Q: A histidine near the end of a helix marks this site on deoxyribose-phosphate aldolase from Natranaerobius thermophilus.

The target sequence is: MTINNINSFIDHTQLKPEATPGQIEKLCQEAIDYKFKAVCVNPVHVNLAANLLKDSEVEIASVVGFPLGASATDVKEYEAKKAVEHGASEIDMVINIGLLKNEQDMEVIEDISSVVNTVPVGIVVKVIIETCLLSDEEKIKACELAKRAGAHYVKTSTGFSSSGATVEDVKIMKKTVGEKLGVKASGGIRDLETAQKMIEAGATRIGASKSVEIVKSQSN

The starting design, a 74-residue minibinder, is: QGTEVEALILAKQRGLRRIQEQIAEVEEEAAAAEAAGPSEGSEERRRKREERHAELLTQERRAKQDLAEAQALQ

Predicted starting complex, target first:
């Protein structure tokens, strides 16, 4: 399969805790100029991004319960609600990894579904499973639970742990969720070749901070 | 307050647009399948597409209503 418009797969990302409004302005301008699918930011930056992107097609994704996934469910729910009120049309929440490892399946489902149910219809919810902390069996379980909870995507990585996306993990995740959910590959995707391999493995979104370099490599 | 209402409207507009794009995609897939004719598994695929289409139309109706309500707060 030939990937012609890789820019349309990219969530252009700034999640560093020290990110300034000026850096968010640059992020948004680059997303407009290169027609990235979305920007991905911390919740405090969502309203600034909304003001900058209001006349463009670039979507706004906010992280929730990030990066640890260890916030109380009602806190994640409120965080997602506020992010949408501030202009986010996509939510990237982190699964409760401890509950997953402790095999508390219904609590994991409730944590995810509380976020899904609090946002308006049409808002995308992606569940970050943090693959580098999980066994293959746990990756499959996390994806199954996210699907049962009504999420729209499963996402590999926060970018804040020991490693990021792998082709093998994207394949496992896509096989598990089937045609109904998407897969977002993120963490350590720094060049065109890597981004293309993730898409070939089944990802339909790519989280990257080196996005301008990636798209410039695609020719012209 | 007014800026927050505008931001919420933007989010809902994008959500609605996404639903409408998905409706168009399903309708295009249905037309392509009709042109191709019956094949192994085509009846089950058709049924699943019809279920998805109905779900999306329900979502579109809700999203339009939600957007209109948010716009009325302006």
């Amino acid at each position: 399969m030939t990937i012609n418009n890789i820019n349309s797969f990219i969530d252009h990302t700034q999640l560093k805790p020290e990110a300034t409004p000026g850096q968010i302005e640059k992020l948004c301008q680059e997303a407009i100029d290169y027609k990235f699918k979305a920007v991905c930011v911390n919740p405090v930056h969502v309203n600034l991004a909304a003001n900058l992107l209001k006349d463009s097609e670039v979507e706004i994704a906010s992280v929730v319960g990030f990066p640890l996934g260890a916030s109380a469910t009602d806190v994640k729910e409120y965080e997602a609600k506020k992010a949408v009120e501030h202009g986010a049309s996509e939510i990237d929440m982190v699964i409760n990894i401890g509950l997953l490892k402790n095999e508390q399946d219904m609590e994991v489902i409730e944590d995810i579904s509380s976020v899904v149910n609090t946002v308006p219809v049409g808002i995308v919810v992606k569940v970050i499973i943090e693959t580098c902390l999980l066994s293959d069996e746990e990756k499959i379980k996390a994806c199954e639970l996210a699907k049962r909870a009504g999420a729209h995507y499963v996402k590999t990585s926060t970018g804040f742990s020991s490693s990021g996306a792998t082709v093998e993990d994207v394949k496992i995740m896509k096989k598990t969720v089937g045609e109904k959910l998407g897969v977002k590959a993120s963490g350590g995707i720094r060049d065109l070749e890597t981004a293309q391999k993730m898409i070939e493995a089944g990802a339909t979104r790519i989280g990257a901070s080196k996005s301008v370099e990636i798209v410039k490599s695609q020719s012209n | 307050q007014g800026t927050e209402v505008e931001a919420l409207i933007l989010a809902k507009q994008r959500g609605l647009r996404r639903i409408q794009e998905q409706i168009a995609e399903v309708e295009e897939e249905a037309a392509a399948a009709e042109a191709a004719g019956p094949s192994e598994g085509s009846e089950e695929r058709r049924r699943k597409r019809e279920e998805r289409h109905a779900e999306l139309l329900t979502q579109e109706r809700r999203a339009k209503q939600d957007l209109a309500e948010a716009q009325a707060l302006q």

How should I read the results?

A: Every structure and every change in binding here is computed, not measured. Each step makes substitutions in the binder that is the current lead, and the contact partners named belong to the target.

Q: What happens with glycine 15 to histidine and arginine 18 to serine?

A: On the binder's first helix, Gly15 grazes the target's Gly122, while Arg18 forms salt bridges with Glu59 and Glu90 and a hydrogen bond to the Gly122 backbone. The pair is predicted to weaken binding greatly. No reliable complex emerges; lost salt bridges, crowding at position 15, or both may be responsible.

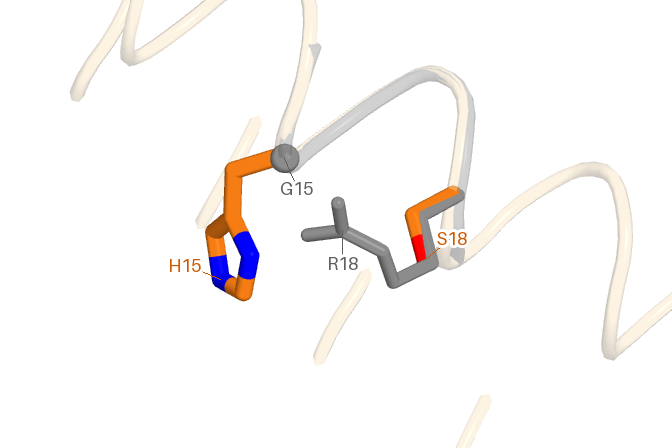
Glycine 15 to histidine and arginine 18 to serine, with the old binder overlaid on the new pose; close-ups show old side chains gray, new ones orange and any target residues blue. Each close-up shows one of several predicted models, with close polar atoms joined by dashes; only those that persist from model to model count as bonds in the text.

Q: And alanine 7 to leucine?

A: Ala7 rests against that target histidine, His86. Predicted binding is about unchanged, so the substitution is not kept. Leu7 also reaches Ala50 and Asn51, which suggests spare room but little reward for filling it.

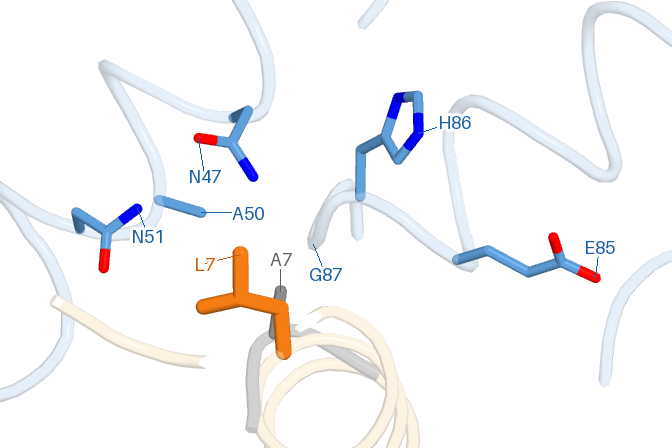
Alanine 7 to leucine, beside target Ala50, Asn51 and His86.

Q: What about glutamate 21 to arginine with aspartate 66 to glutamine?

A: Glu21 has no lasting contact, and Asp66, on the second helix, brushes the target's Val121. The calculation strongly disfavors this step. Arg21 pairs with Glu57 and Glu59 but approaches the positive Lys37, while Gln66 meets Pro120 and hydrogen-bonds to the Val121 backbone. Repulsion, or competition with the binder's Arg18 for Glu59, might outweigh these gains.

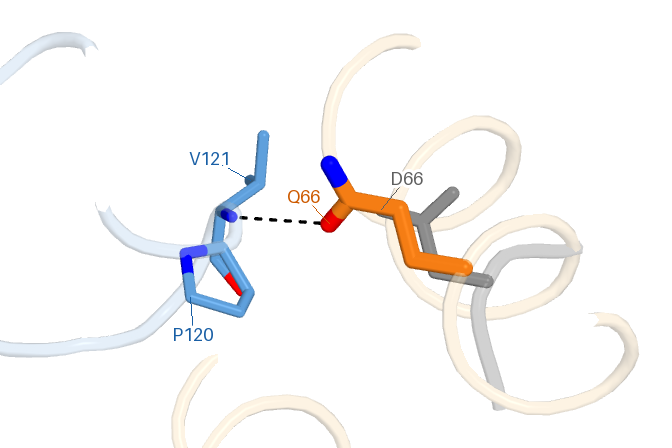
Aspartate 66 to glutamine, beside target Pro120 and Val121.

Q: Suppose those two substitutions come with alanine 63 to serine?

A: Ala63 only skims the target's Val121. Again, binding is predicted to diminish sharply. Ser63 stays marginal, Gln66 makes the same contacts, and Arg21 now has no steady partner, so the contacts leave this loss unexplained.

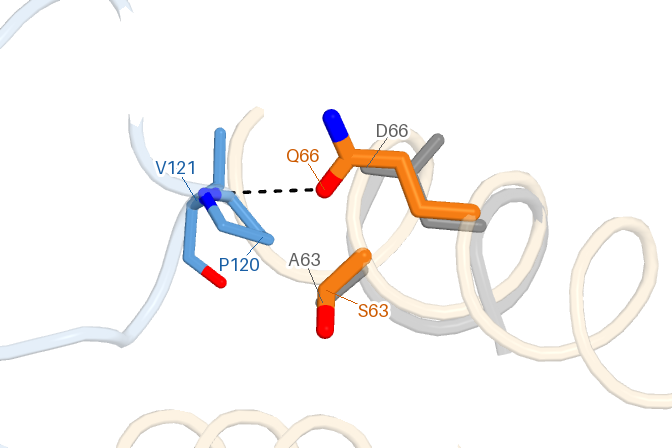
Aspartate 66 to glutamine and alanine 63 to serine, near target Pro120 and Val121.

Q: How do arginine 14 to isoleucine and arginine 17 to aspartate fare?

A: Arg14 hydrogen-bonds to the target backbone at Leu53, Ser56 and Val58, while Arg17 hardly reaches Glu57. This is predicted to weaken binding severely, leaving the binder's placement uncertain. An isoleucine side chain cannot donate those bonds, and aspartate may repel Glu57.

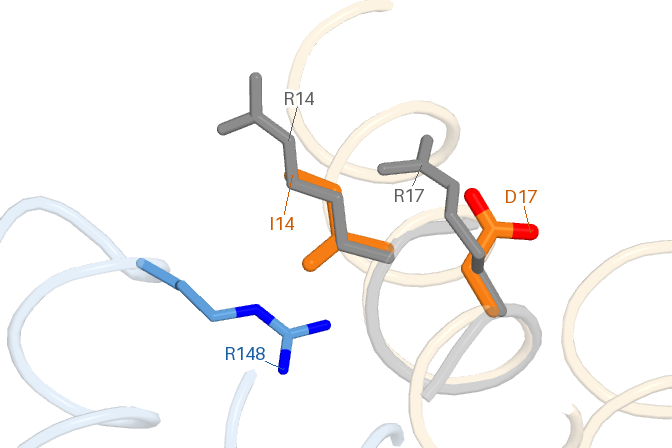
Arginine 14 to isoleucine and arginine 17 to aspartate, with the old binder overlaid on the new pose and target Arg148 drawn.

Q: And isoleucine 19 to lysine with glutamine 59 to glutamate?

A: Both original residues lean on the target's Val121, and Ile19 also on Gly122. The pair is heavily disfavored by the calculation, with no dependable docking. Burying charges against a nonpolar patch is probably costly.

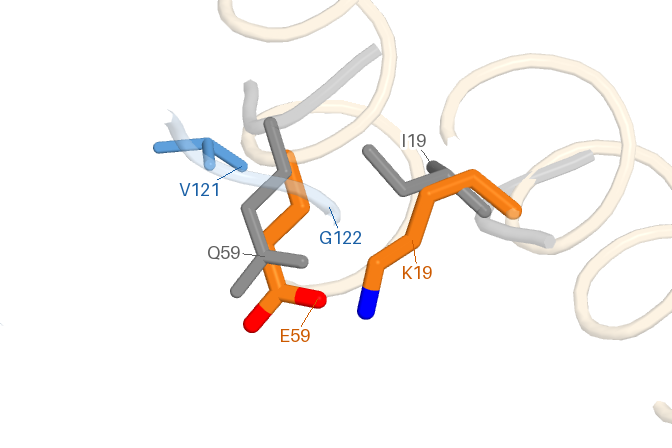
Isoleucine 19 to lysine and glutamine 59 to glutamate, with target Val121 and Gly122.

Q: What does glutamate 4 to histidine do?

A: Glu4 forms a salt bridge with the target's Lys82 and touches His86, but lies near the negative Glu85. The substitution is predicted to strengthen binding slightly, and this becomes the current lead. His4 keeps only the His86 contact, so relief from repulsion may offset the lost bridge.

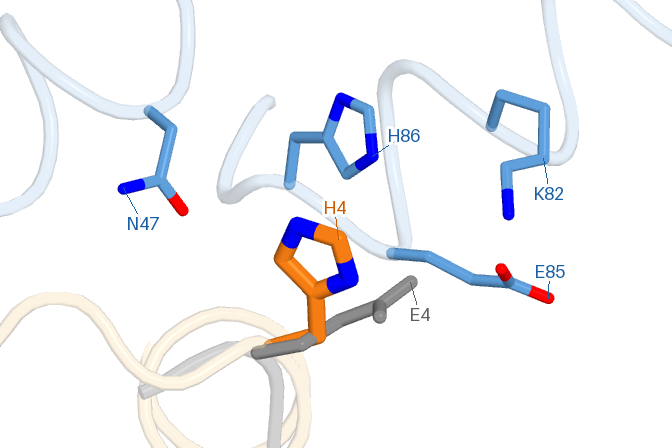
Glutamate 4 to histidine, near target Lys82, Glu85 and His86.

Q: Next, alanine 7 to threonine, leucine 8 to asparagine and arginine 14 to histidine?

A: Ala7 touches the target's His86, Leu8 covers Val84 and Glu85, and Arg14 holds the backbone around Ser56. Predicted binding falls steeply. Thr7 gains a hydrogen bond to the Glu85 backbone, but Asn8 leaves Val84 and His14 retains only Ser89. Losing arginine's hydrogen bonds is a plausible cause, though not an isolated one.

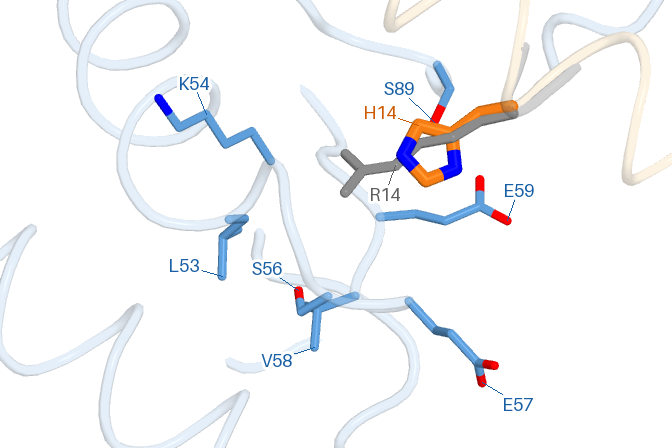
Arginine 14 to histidine, with target Leu53, Ser56, Val58 and Ser89.

Q: What about histidine 4 back to glutamate, plus lysine 12 to isoleucine?

A: His4 lies against the target's His86, and Lys12 against Pro120. The calculation slightly favors this step, and both substitutions carry forward. Glu4 regains Lys82, while Ile12 stays on Pro120. Ile12 is now the only difference from the start, suggesting that proline's ring prefers a nonpolar neighbor.

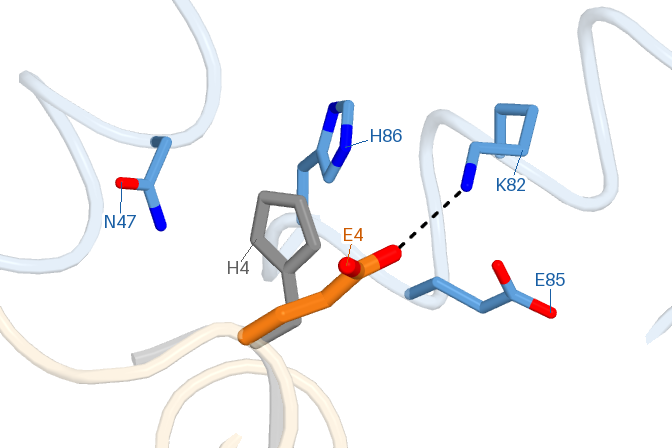
Histidine 4 to glutamate, near target Lys82, Glu85 and His86.

Q: And leucine 8 to asparagine with alanine 63 to tyrosine?

A: Leu8 sits on the target's Val84 and Glu85, with Ala63 at the fringe of Val121. Binding is predicted to be far weaker, and no trustworthy arrangement appears. Asparagine may sacrifice nonpolar packing, and tyrosine may be too bulky.

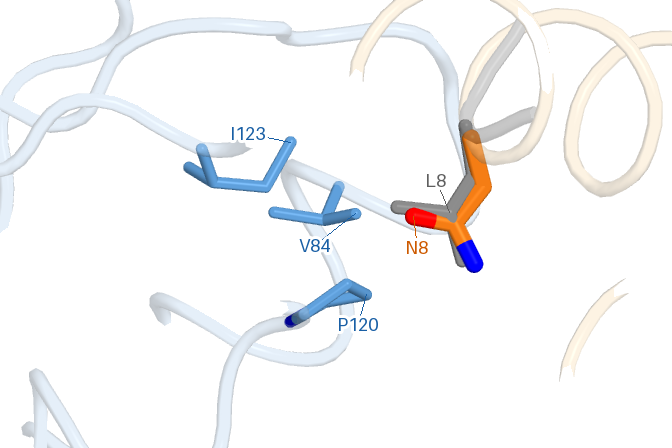
Leucine 8 to asparagine, with the old binder overlaid on the new pose near target Val84, Pro120 and Ile123.

Q: How about just alanine 63 to serine and aspartate 66 to glutamine?

A: Both original residues graze the target's Val121, and Asp66 also Pro120. The prediction is essentially level, so the current lead stands. Gln66 settles against Pro120 and bonds to the Val121 backbone, while the binder's Leu8 loses a backbone hydrogen bond to Glu85. This points to Arg21 as the likely liability in the earlier combinations.

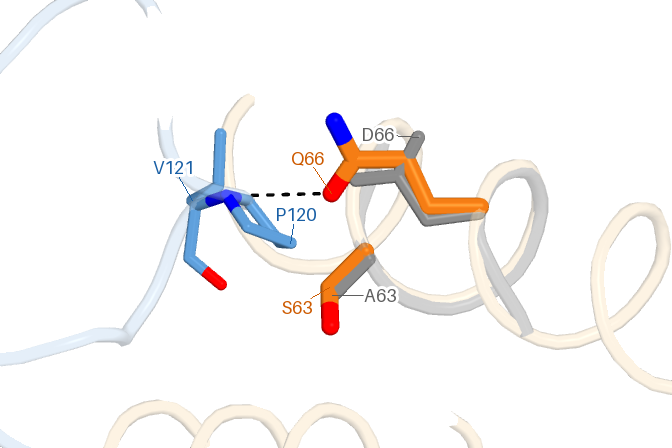
Alanine 63 to serine and aspartate 66 to glutamine, beside target Pro120 and Val121.

Q: What follows from glutamate 4 to asparagine and leucine 8 to arginine?

A: Glu4 pairs with the target's Lys82, and Leu8 contacts Val84 and Glu85. This is predicted to diminish binding slightly. Asn4 loses the salt bridge, and Arg8 keeps Glu85 but not Val84. Arginine's long chain may partly stand in for leucine.

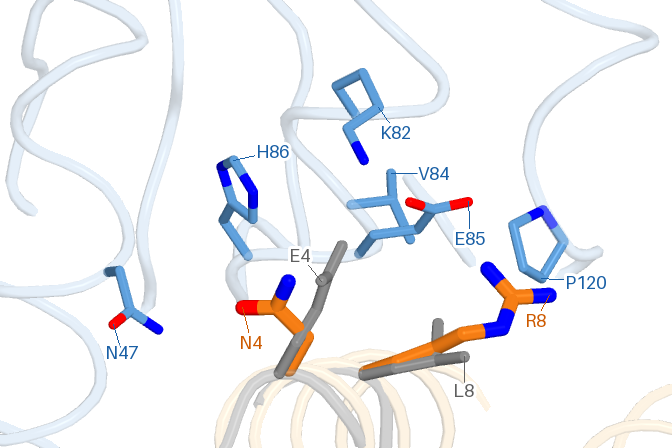
Glutamate 4 to asparagine and leucine 8 to arginine, near target Lys82, Val84 and Glu85.

Q: And glycine 2 to leucine, lysine 48 to arginine and aspartate 66 to glutamine?

A: Gly2, in a loop, hydrogen-bonds through its backbone to the target's Asn51. Lys48 has no steady partner, and Asp66 brushes Pro120 and Val121. The step is predicted to boost binding, and all three join the current lead. Leu2 keeps the bond and adds packing against Ala50, Asn51 and Lys54. Gln66 engages Pro120 and Val121 as before, Arg48 stays uninvolved, and the binder's Glu4 gains a hydrogen bond to His86. Leucine's added surface may help, but its share is not isolated.

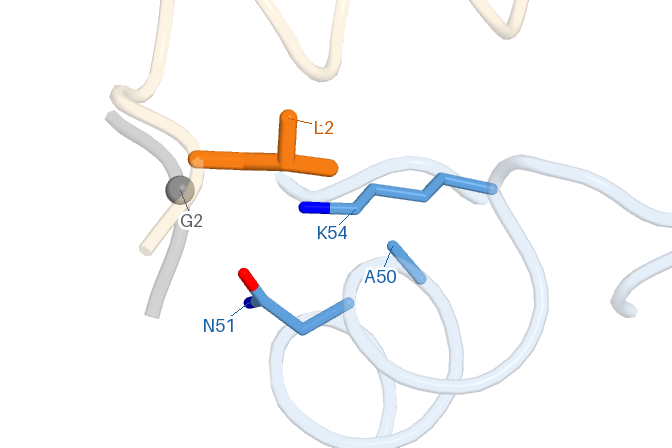
Glycine 2 to leucine, beside target Ala50, Asn51 and Lys54.

Q: What of alanine 7 to histidine, leucine 8 to tryptophan and glycine 15 to glutamine?

A: Ala7 meets the target's His86, Leu8 meets Val84 and Glu85, and Gly15 just reaches Gly122. The calculation strongly disfavors the set and cannot place the binder reliably. Three larger side chains may hold the helix off the surface.

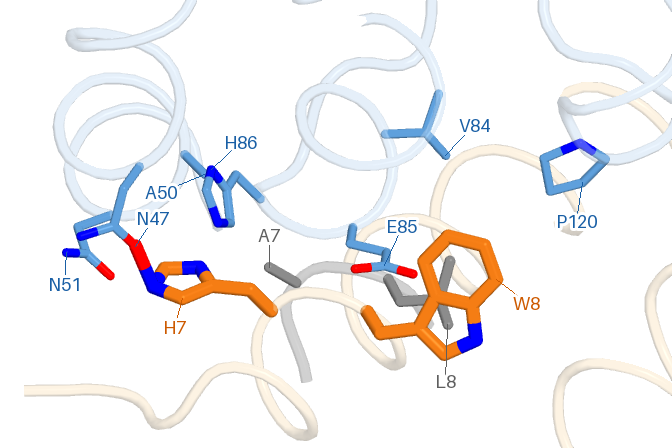
Alanine 7 to histidine and leucine 8 to tryptophan, with target Val84, Glu85 and His86.

Q: And alanine 63 to serine alone?

A: Ala63 is peripheral to the target's Val121. Predicted binding hardly moves, and alanine stays. Ser63 is just as peripheral, which probably explains the tolerance.

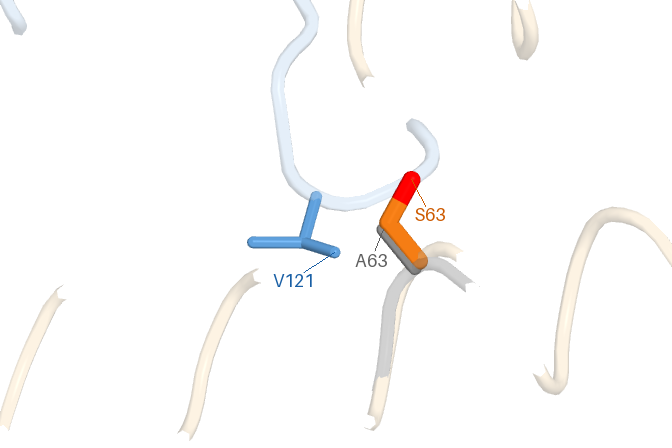
Alanine 63 to serine, near target Val121.

Q: How does alanine 11 to glutamine fare?

A: Ala11 nestles against the target's Gly87. The substitution is predicted to weaken binding greatly. Gln11 bonds to the Gly87 backbone and reaches Ala88 and Ser89, but the binder's Leu2, Ala7 and Leu8 lose packing against Asn51, His86 and Val84, respectively. The longer side chain seems to wedge the helix out of position.

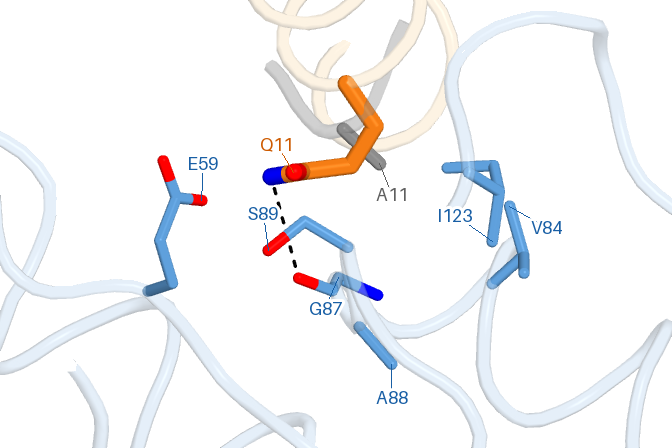
Alanine 11 to glutamine, with target Gly87, Ala88 and Ser89.

Q: What about leucine 8 to valine with glycine 15 to leucine?

A: Leu8 spans the target's Val84 and Glu85, and Gly15 skims Gly122. Predicted binding drops sharply, with no credible complex. Valine may be too short, or leucine too large for position 15.

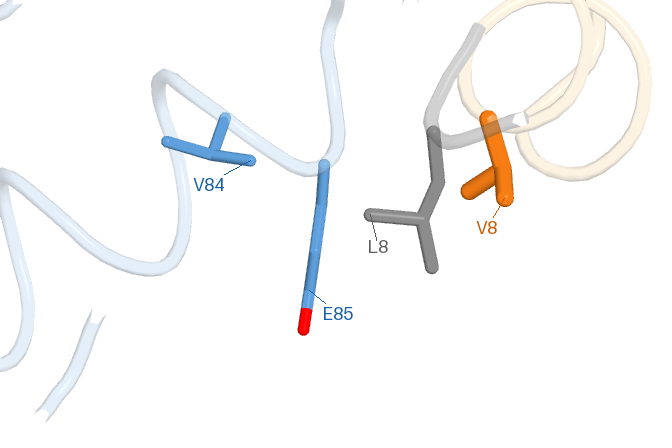
Leucine 8 to valine, beside target Val84 and Glu85.

Q: Which design comes out best overall?

A: The one carrying Leu2, Ile12, Arg48 and Gln66. It has a confidently modelled interface and is predicted to bind far better than the start.

Its sequence is: QLTEVEALILAIQRGLRRIQEQIAEVEEEAAAAEAAGPSEGSEERRRRREERHAELLTQERRAKQQLAEAQALQ

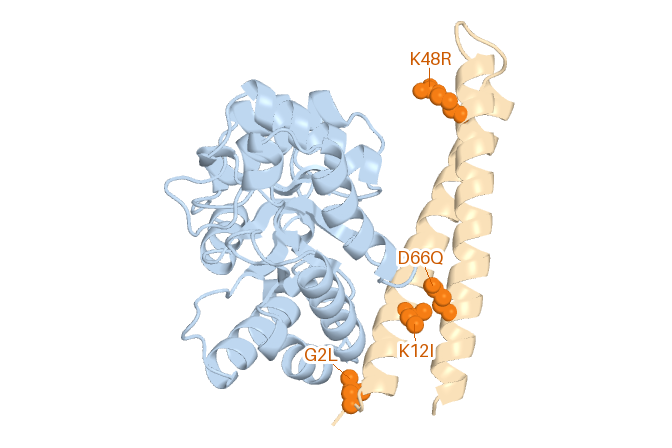
The final complex, with the target pale blue, the binder pale orange and side chains that differ from the start as orange spheres.

Q: So what does this target want from a binder?

A: The predictions favor two arginines on the first helix: Arg14 for the target backbone at Leu53, Ser56 and Val58, and Arg18 for Glu59 and Glu90. Around them, they favor nonpolar packing, with Leu2 by the target's Ala50, Leu8 on Val84, Ile12 on Pro120 and Ile19 on Val121. Facing His86, binder position 4 accepts glutamate or histidine, and position 7 alanine or leucine.

They also favor a small alanine at binder position 11 and probably glycine at 15, although that position only changes alongside others. Designs with arginine at 21, asparagine at 8 or new charges at 19 and 59 are disfavored, and extra contacts appear to be of little use when they disturb the fit of the helix.